Target, a PTS EIIA type-4 domain-containing protein from Erysipelotrichales: MRRLVIASHERMAEGVKNTLDFITNSSFSVYAVNAYTTQIPLENQLQSVFEEFETEDEIVILTDMLTGSVNQACIPYRNDHVFLMTGFNIPAALEILLYPQDKKLSEKELLRIVETARAQLQLVVSTEELEDE

Starting binder, a nanobody numbered sequentially along its chain: QVQLQESGGGLVQAGGSLRLSCAASGNTFRVLVMGWYRQAPGKEREFVAGIALFGSAYYADSVKGRFTISRDNAKNTVYLQMNSLKPEDTAVYYCAVGSILSKKSADSYDYWGQGTQVTVSS

The site combined a hydrophobic helical surface, including target Phe22, Ile23, Leu94 and Leu98, with neighbouring loops. The binder's CDR1 lay against target Phe22 to Asn25, CDR2 gathered around Glu95, and CDR3 followed the loop from Pro100 to Asp102. All structures and effects on binding reported here were computed, not measured.

## Mutant 1: S56T

The S56T form of the binder was predicted to grip the target about as tightly as the starting design, which remained the incumbent. Threonine preserved the hydroxyl at this CDR2 position and the hydrogen bonds to target Glu95. The backbone of binder Ala57 gained a bond to target Arg112, while binder Ile100 left target Phe28.

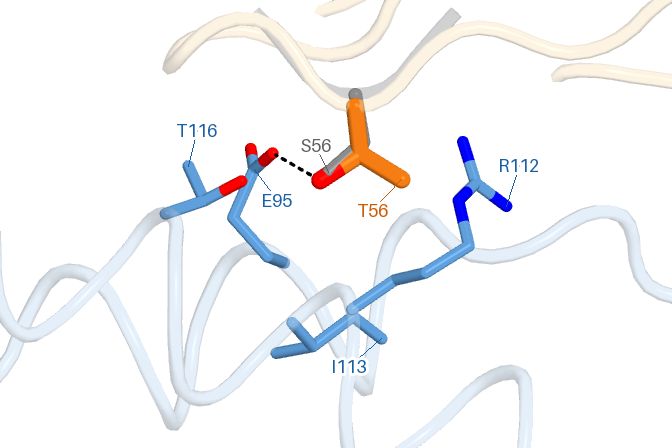
S56T, with the old side chain gray, the new one orange, and target Glu95, Arg112, Ile113 and Thr116 blue. The close-ups each come from a single predicted structure, whose polar contacts are dashed; the description keeps to bonds found in a majority of the models.

## Mutant 2: S99W and S105R

S99W with S105R versus the incumbent: weaker predicted binding. In CDR3, Ser99 had only grazed target Phe28 and Leu98, and Ser105 target Asp102. The mutant could not be placed reliably, so crowding by the larger side chains was only a possibility.

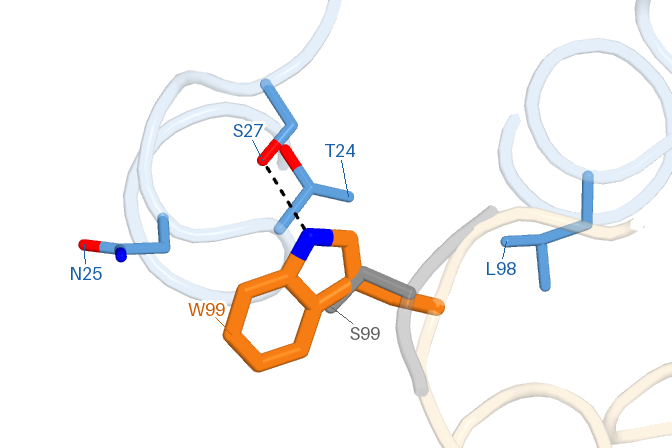
S99W beside target Thr24, Asn25, Ser27 and Leu98.

## Mutant 3: F54L and I100E

The F54L/I100E mutant was expected to bind far less tightly than the incumbent. Phe54 in CDR2 had covered target Pro91, Leu94, Glu95 and Gln120, while Ile100 in CDR3 met target Phe28 and Gln101. No dependable structure emerged; losing the ring or putting a charge against target Phe28 could each have been costly.

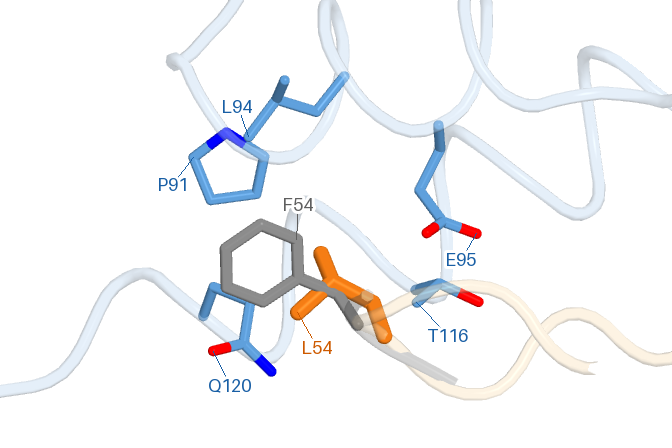
F54L among target Pro91, Leu94, Glu95, Thr116 and Gln120.

## Mutant 4: S99V and K104G

The S99V/K104G mutant, set against the incumbent, was a stronger binder in the model and replaced it. Binder Val99 rested against target Thr24 and Phe28, plausibly supplying nonpolar surface that serine lacked. Binder Gly104 gave up lysine's packing against target Asp102 but kept the backbone hydrogen bond. Neither mutation was tried alone.

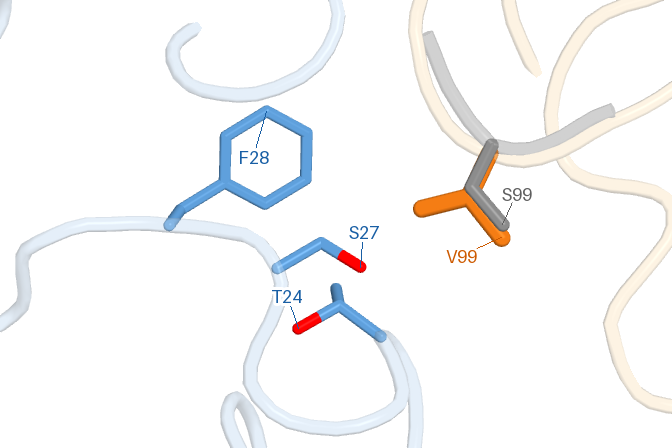
S99V beside target Thr24, Ser27 and Phe28.

## Mutant 5: V99S and I100R

The V99S/I100R form was computed to hold the target far less tightly than the incumbent. Serine surrendered valine's packing, and arginine kept target Phe28 but lost isoleucine's contacts with Ser27 and Gln101. Binder Ser102 and Gly104 also lost their hydrogen bonds to target Asp102, suggesting a disturbance along CDR3.

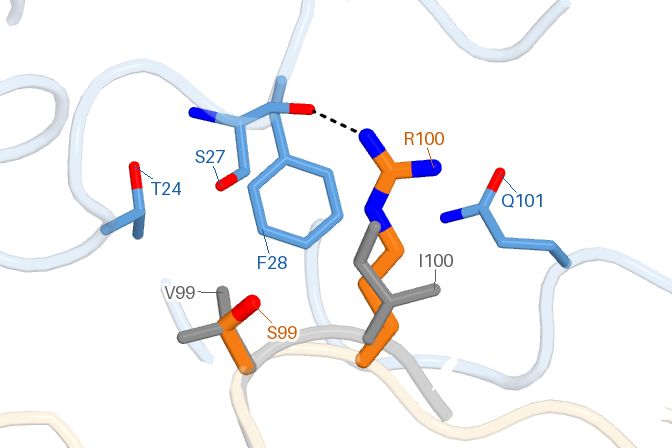
V99S and I100R with target Thr24, Ser27, Phe28 and Gln101.

## Mutant 6: L32R and F54T

L32R with F54T versus the incumbent: far weaker, by prediction. Leu32 in CDR1 had bridged target Ile23, Thr24 and Leu98. A charge probably suited that patch poorly, and threonine offered much less surface than binder Phe54, but there was no trustworthy pose to confirm either idea.

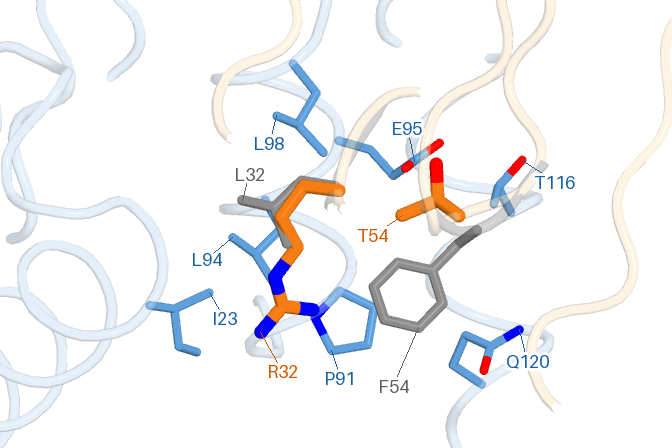
L32R and F54T laid onto the earlier design's pose, with target Ile23, Pro91, Leu94, Glu95 and Leu98.

## Mutant 7: R30N and Y58P

The R30N/Y58P mutant was expected to bind much more weakly than the incumbent. Arg30 in CDR1 had hydrogen-bonded to the backbone of target Phe22 and Ile23, and Tyr58 in CDR2 had lain against target Tyr99 and Pro100. Asparagine may have been too short, or proline may have distorted the strand; the mutant's placement was uncertain.

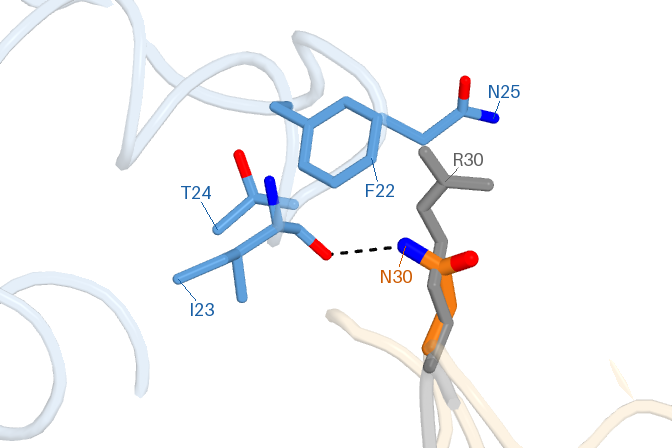
R30N beside target Phe22, Ile23, Thr24 and Asn25.

## Mutant 8: V33L and Y58F

Set against the incumbent, V33L/Y58F was a weaker predicted binder. Leu33 in CDR1 still met target Leu98, and binder Phe58 still met target Tyr99 and Pro100. The losses lay in CDR3, where Val99 left target Thr24 and Leu101 left target Pro100 and Gln101. These conservative mutations may have nudged that loop aside.

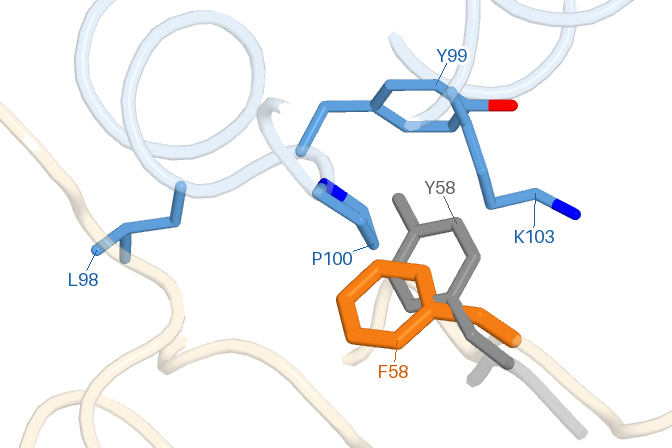
Y58F with target Leu98, Tyr99, Pro100 and Lys103.

## Mutant 9: R30I

The R30I form had a far looser predicted grip than the incumbent. Although no reliable complex resulted, this single mutation showed that binder Arg30 mattered. Isoleucine's side chain cannot donate hydrogen bonds, so losing those to the backbone of target Phe22 and Ile23 was the likely cause.

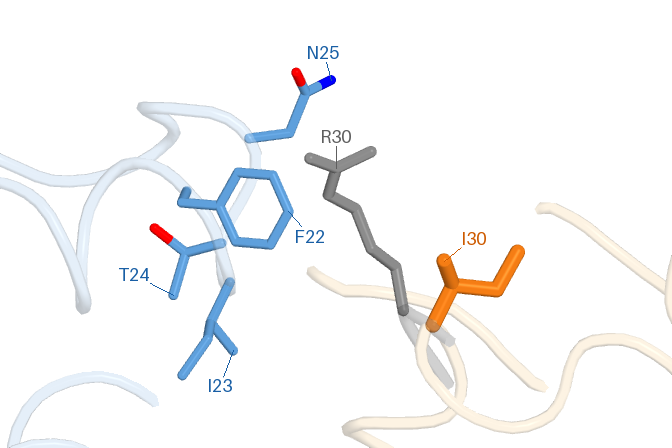
R30I beside target Phe22, Ile23, Thr24 and Asn25.

## Mutant 10: A52T and V99S

A52T with V99S versus the incumbent: about equivalent in the model, and not carried forward. Thr52 in CDR2 kept alanine's contact with target Leu98 and added packing and a hydrogen bond to Glu95, which lost its bonds to the backbone of binder Leu53, Phe54 and Ser56. Binder Ser99 shed valine's packing, while binder Lys103 settled against target Asp102. Gains and losses may have cancelled.

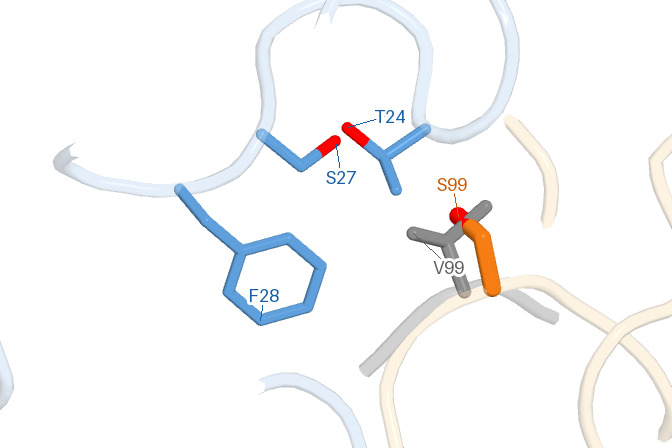
V99S beside target Thr24, Ser27 and Phe28.

## Mutant 11: L101F and S105N

The L101F/S105N mutant was expected to bind more tightly than the incumbent, and both mutations were kept. Phe101 in CDR3 retained leucine's contact with target Pro100 and its backbone bond to Gln101, and also reached Leu98. Binder Asn105, like serine, only brushed target Asp102. The broader ring was a plausible explanation, though its contribution was not isolated.

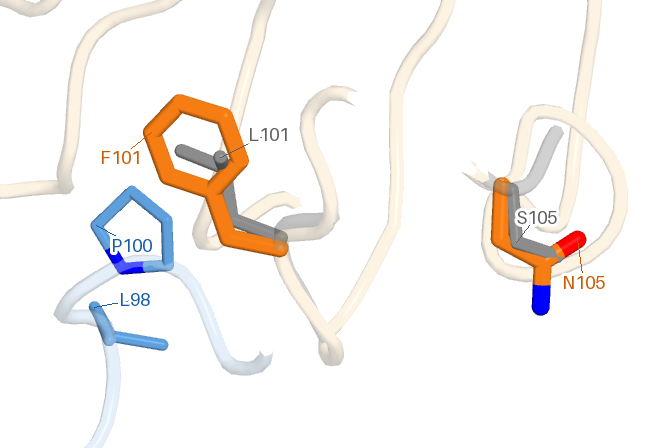
L101F and S105N with target Leu98 and Pro100.

## Mutant 12: F101V

F101V, set against the new incumbent, was a far weaker binder by computation. Valine lost target Leu98, scarcely reached Pro100 and no longer made the backbone bond to Gln101. Binder residues 102 to 104 lost contacts too, suggesting that the large ring helped seat this whole stretch.

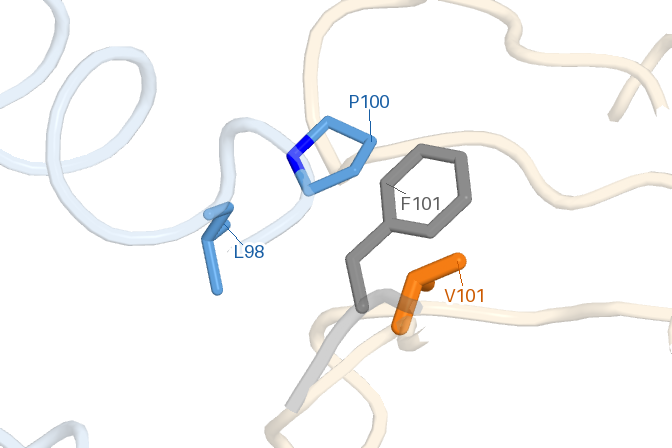
F101V beside target Leu98 and Pro100.

## Mutant 13: L32Y and G104I

The L32Y/G104I form was predicted to grip far less tightly than the incumbent, and its binding geometry was unresolved. Tyrosine may have overfilled leucine's place among target Ile23, Thr24 and Leu98, or branched isoleucine may have strained the CDR3 backbone where glycine had bonded to target Asp102.

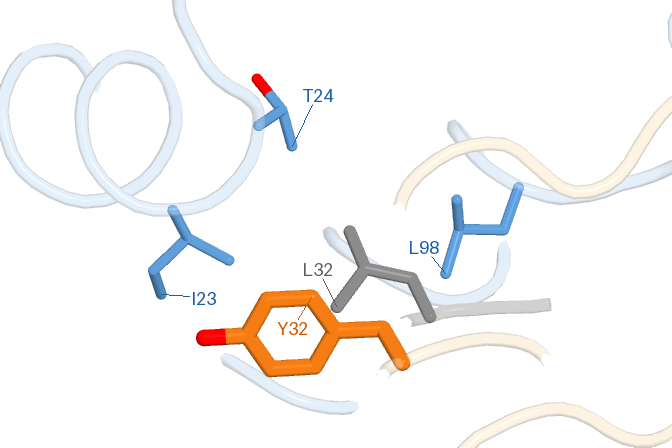
L32Y among target Ile23, Thr24 and Leu98.

## Mutant 14: S56Y and Y58R

S56Y with Y58R versus the incumbent: much weaker modelled binding. Binder Tyr56 hydrogen-bonded to target Glu95 and Arg112 and spread over Leu98 to Pro100, while binder Arg58 traded aromatic packing for a salt bridge to target Asp102. However, serine's backbone bond to Glu95 vanished, binder Val33 and Ala52 left target Leu98, and binder Arg30 lost its bond to target Ile23. The new contacts apparently displaced more valuable ones.

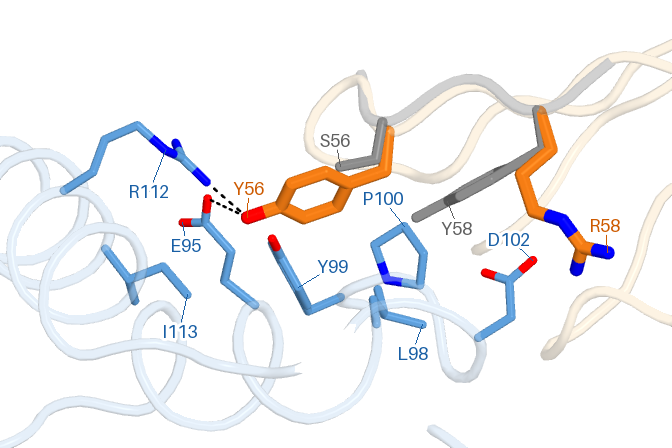
S56Y and Y58R, with the old binder laid onto the new pose, near target Glu95, Leu98, Tyr99, Pro100, Asp102 and Arg112.

## Mutant 15: K103I

The K103I mutant was expected to bind more tightly than the incumbent and took its place. At this CDR3 position, isoleucine and lysine alike touched target Pro100 and bonded through their backbone to Asp102, so the contacts did not explain the gain. A nonpolar side chain may simply have suited the proline ring better.

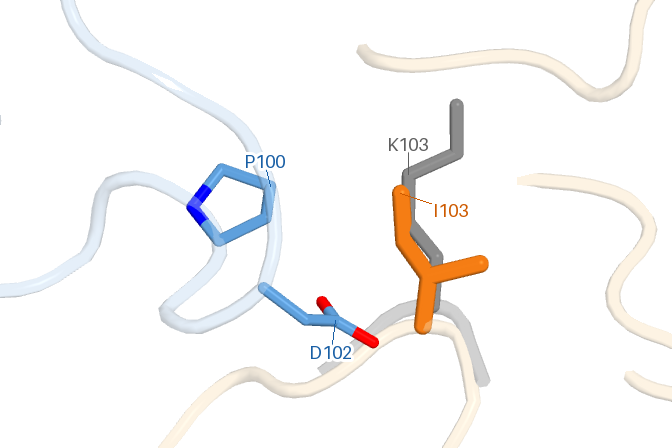
K103I beside target Pro100 and Asp102.

## Mutant 16: V99S and F101I

Set against the incumbent, V99S/F101I was a weaker binder in the prediction. Serine gave up the packing against target Thr24 and Phe28, and isoleucine kept target Pro100 and Gln101 but missed Leu98. Binder Phe29 also left target Ile23. Reduced hydrophobic coverage probably contributed, though the two mutations could not be separated.

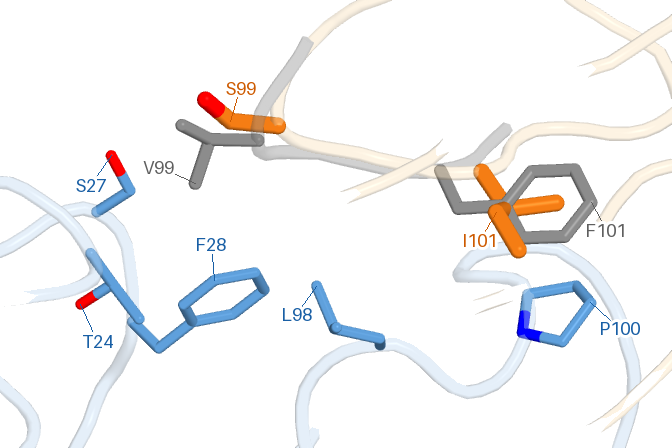
F101I and V99S with target Thr24, Ser27, Phe28, Leu98 and Pro100.

## Mutant 17: G55V and S102R

The G55V/S102R form was computed to grip far less tightly than the incumbent. Binder Arg102 exchanged serine's hydrogen bond to target Asp102 for contact with Gln101, and binder Phe101 slipped off target Leu98. Position 55 in CDR2 stayed at the fringe of target Glu95, although valine could have strained a turn that glycine allowed.

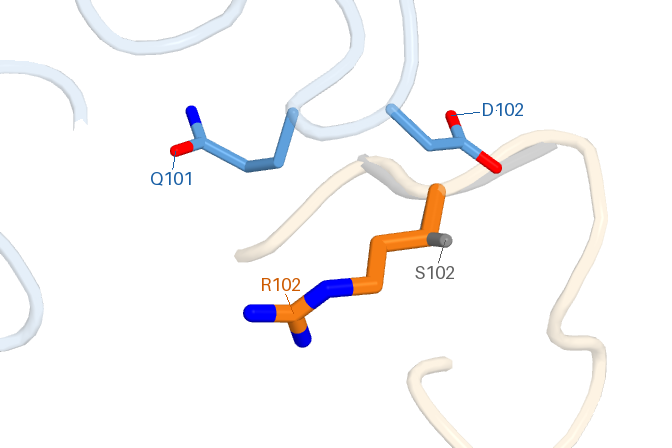
S102R beside target Gln101 and Asp102.

## The final design

The best design was mutant 15, which carried S99V, L101F, K103I, K104G and S105N, all in CDR3. It was predicted to bind far more strongly than the start, with a confidently modelled interface.

Final sequence: QVQLQESGGGLVQAGGSLRLSCAASGNTFRVLVMGWYRQAPGKEREFVAGIALFGSAYYADSVKGRFTISRDNAKNTVYLQMNSLKPEDTAVYYCAVGVIFSIGNADSYDYWGQGTQVTVSS

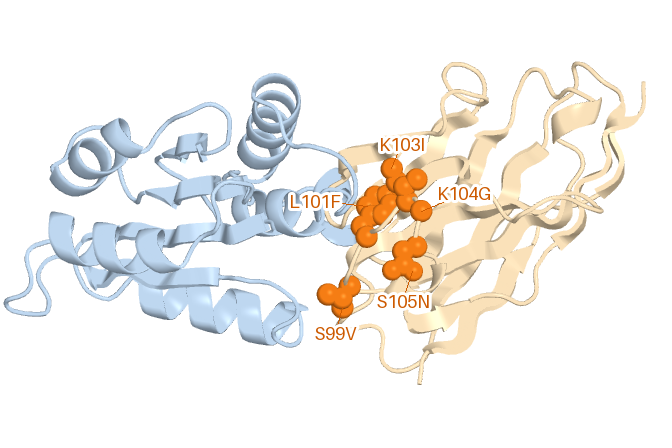
The final complex, with the target pale blue, the binder pale orange and side chains that differ from the start as orange spheres.

The predictions favored keeping the original CDR1 and CDR2 contacts. Binder Arg30 supplied a long hydrogen-bond donor for the backbone of target Phe22 and Ile23, while aliphatic Leu32, Val33 and Ala52 surrounded target Leu98. A small hydroxyl residue at binder position 56 suited target Glu95. The rings of binder Phe54 and Tyr58 covered target Pro91 and Pro100 respectively, though both were changed only alongside other mutations.

In CDR3, the predictions favored phenylalanine at 101 across target Leu98 and Pro100, nonpolar isoleucine at 103, and intact hydrogen bonds from Ser102 and the loop backbone to target Gln101 and Asp102. Valine at 99 with glycine at 104 helped as a pair, although serine at 99 was tolerated alongside A52T. The clearest things to avoid were removing the donor at 30 and shrinking 101 to valine. Paired mutations also argued against bulk or charge at 32, charge at 100, and large side chains that gained contacts at the expense of the packing around target Leu98.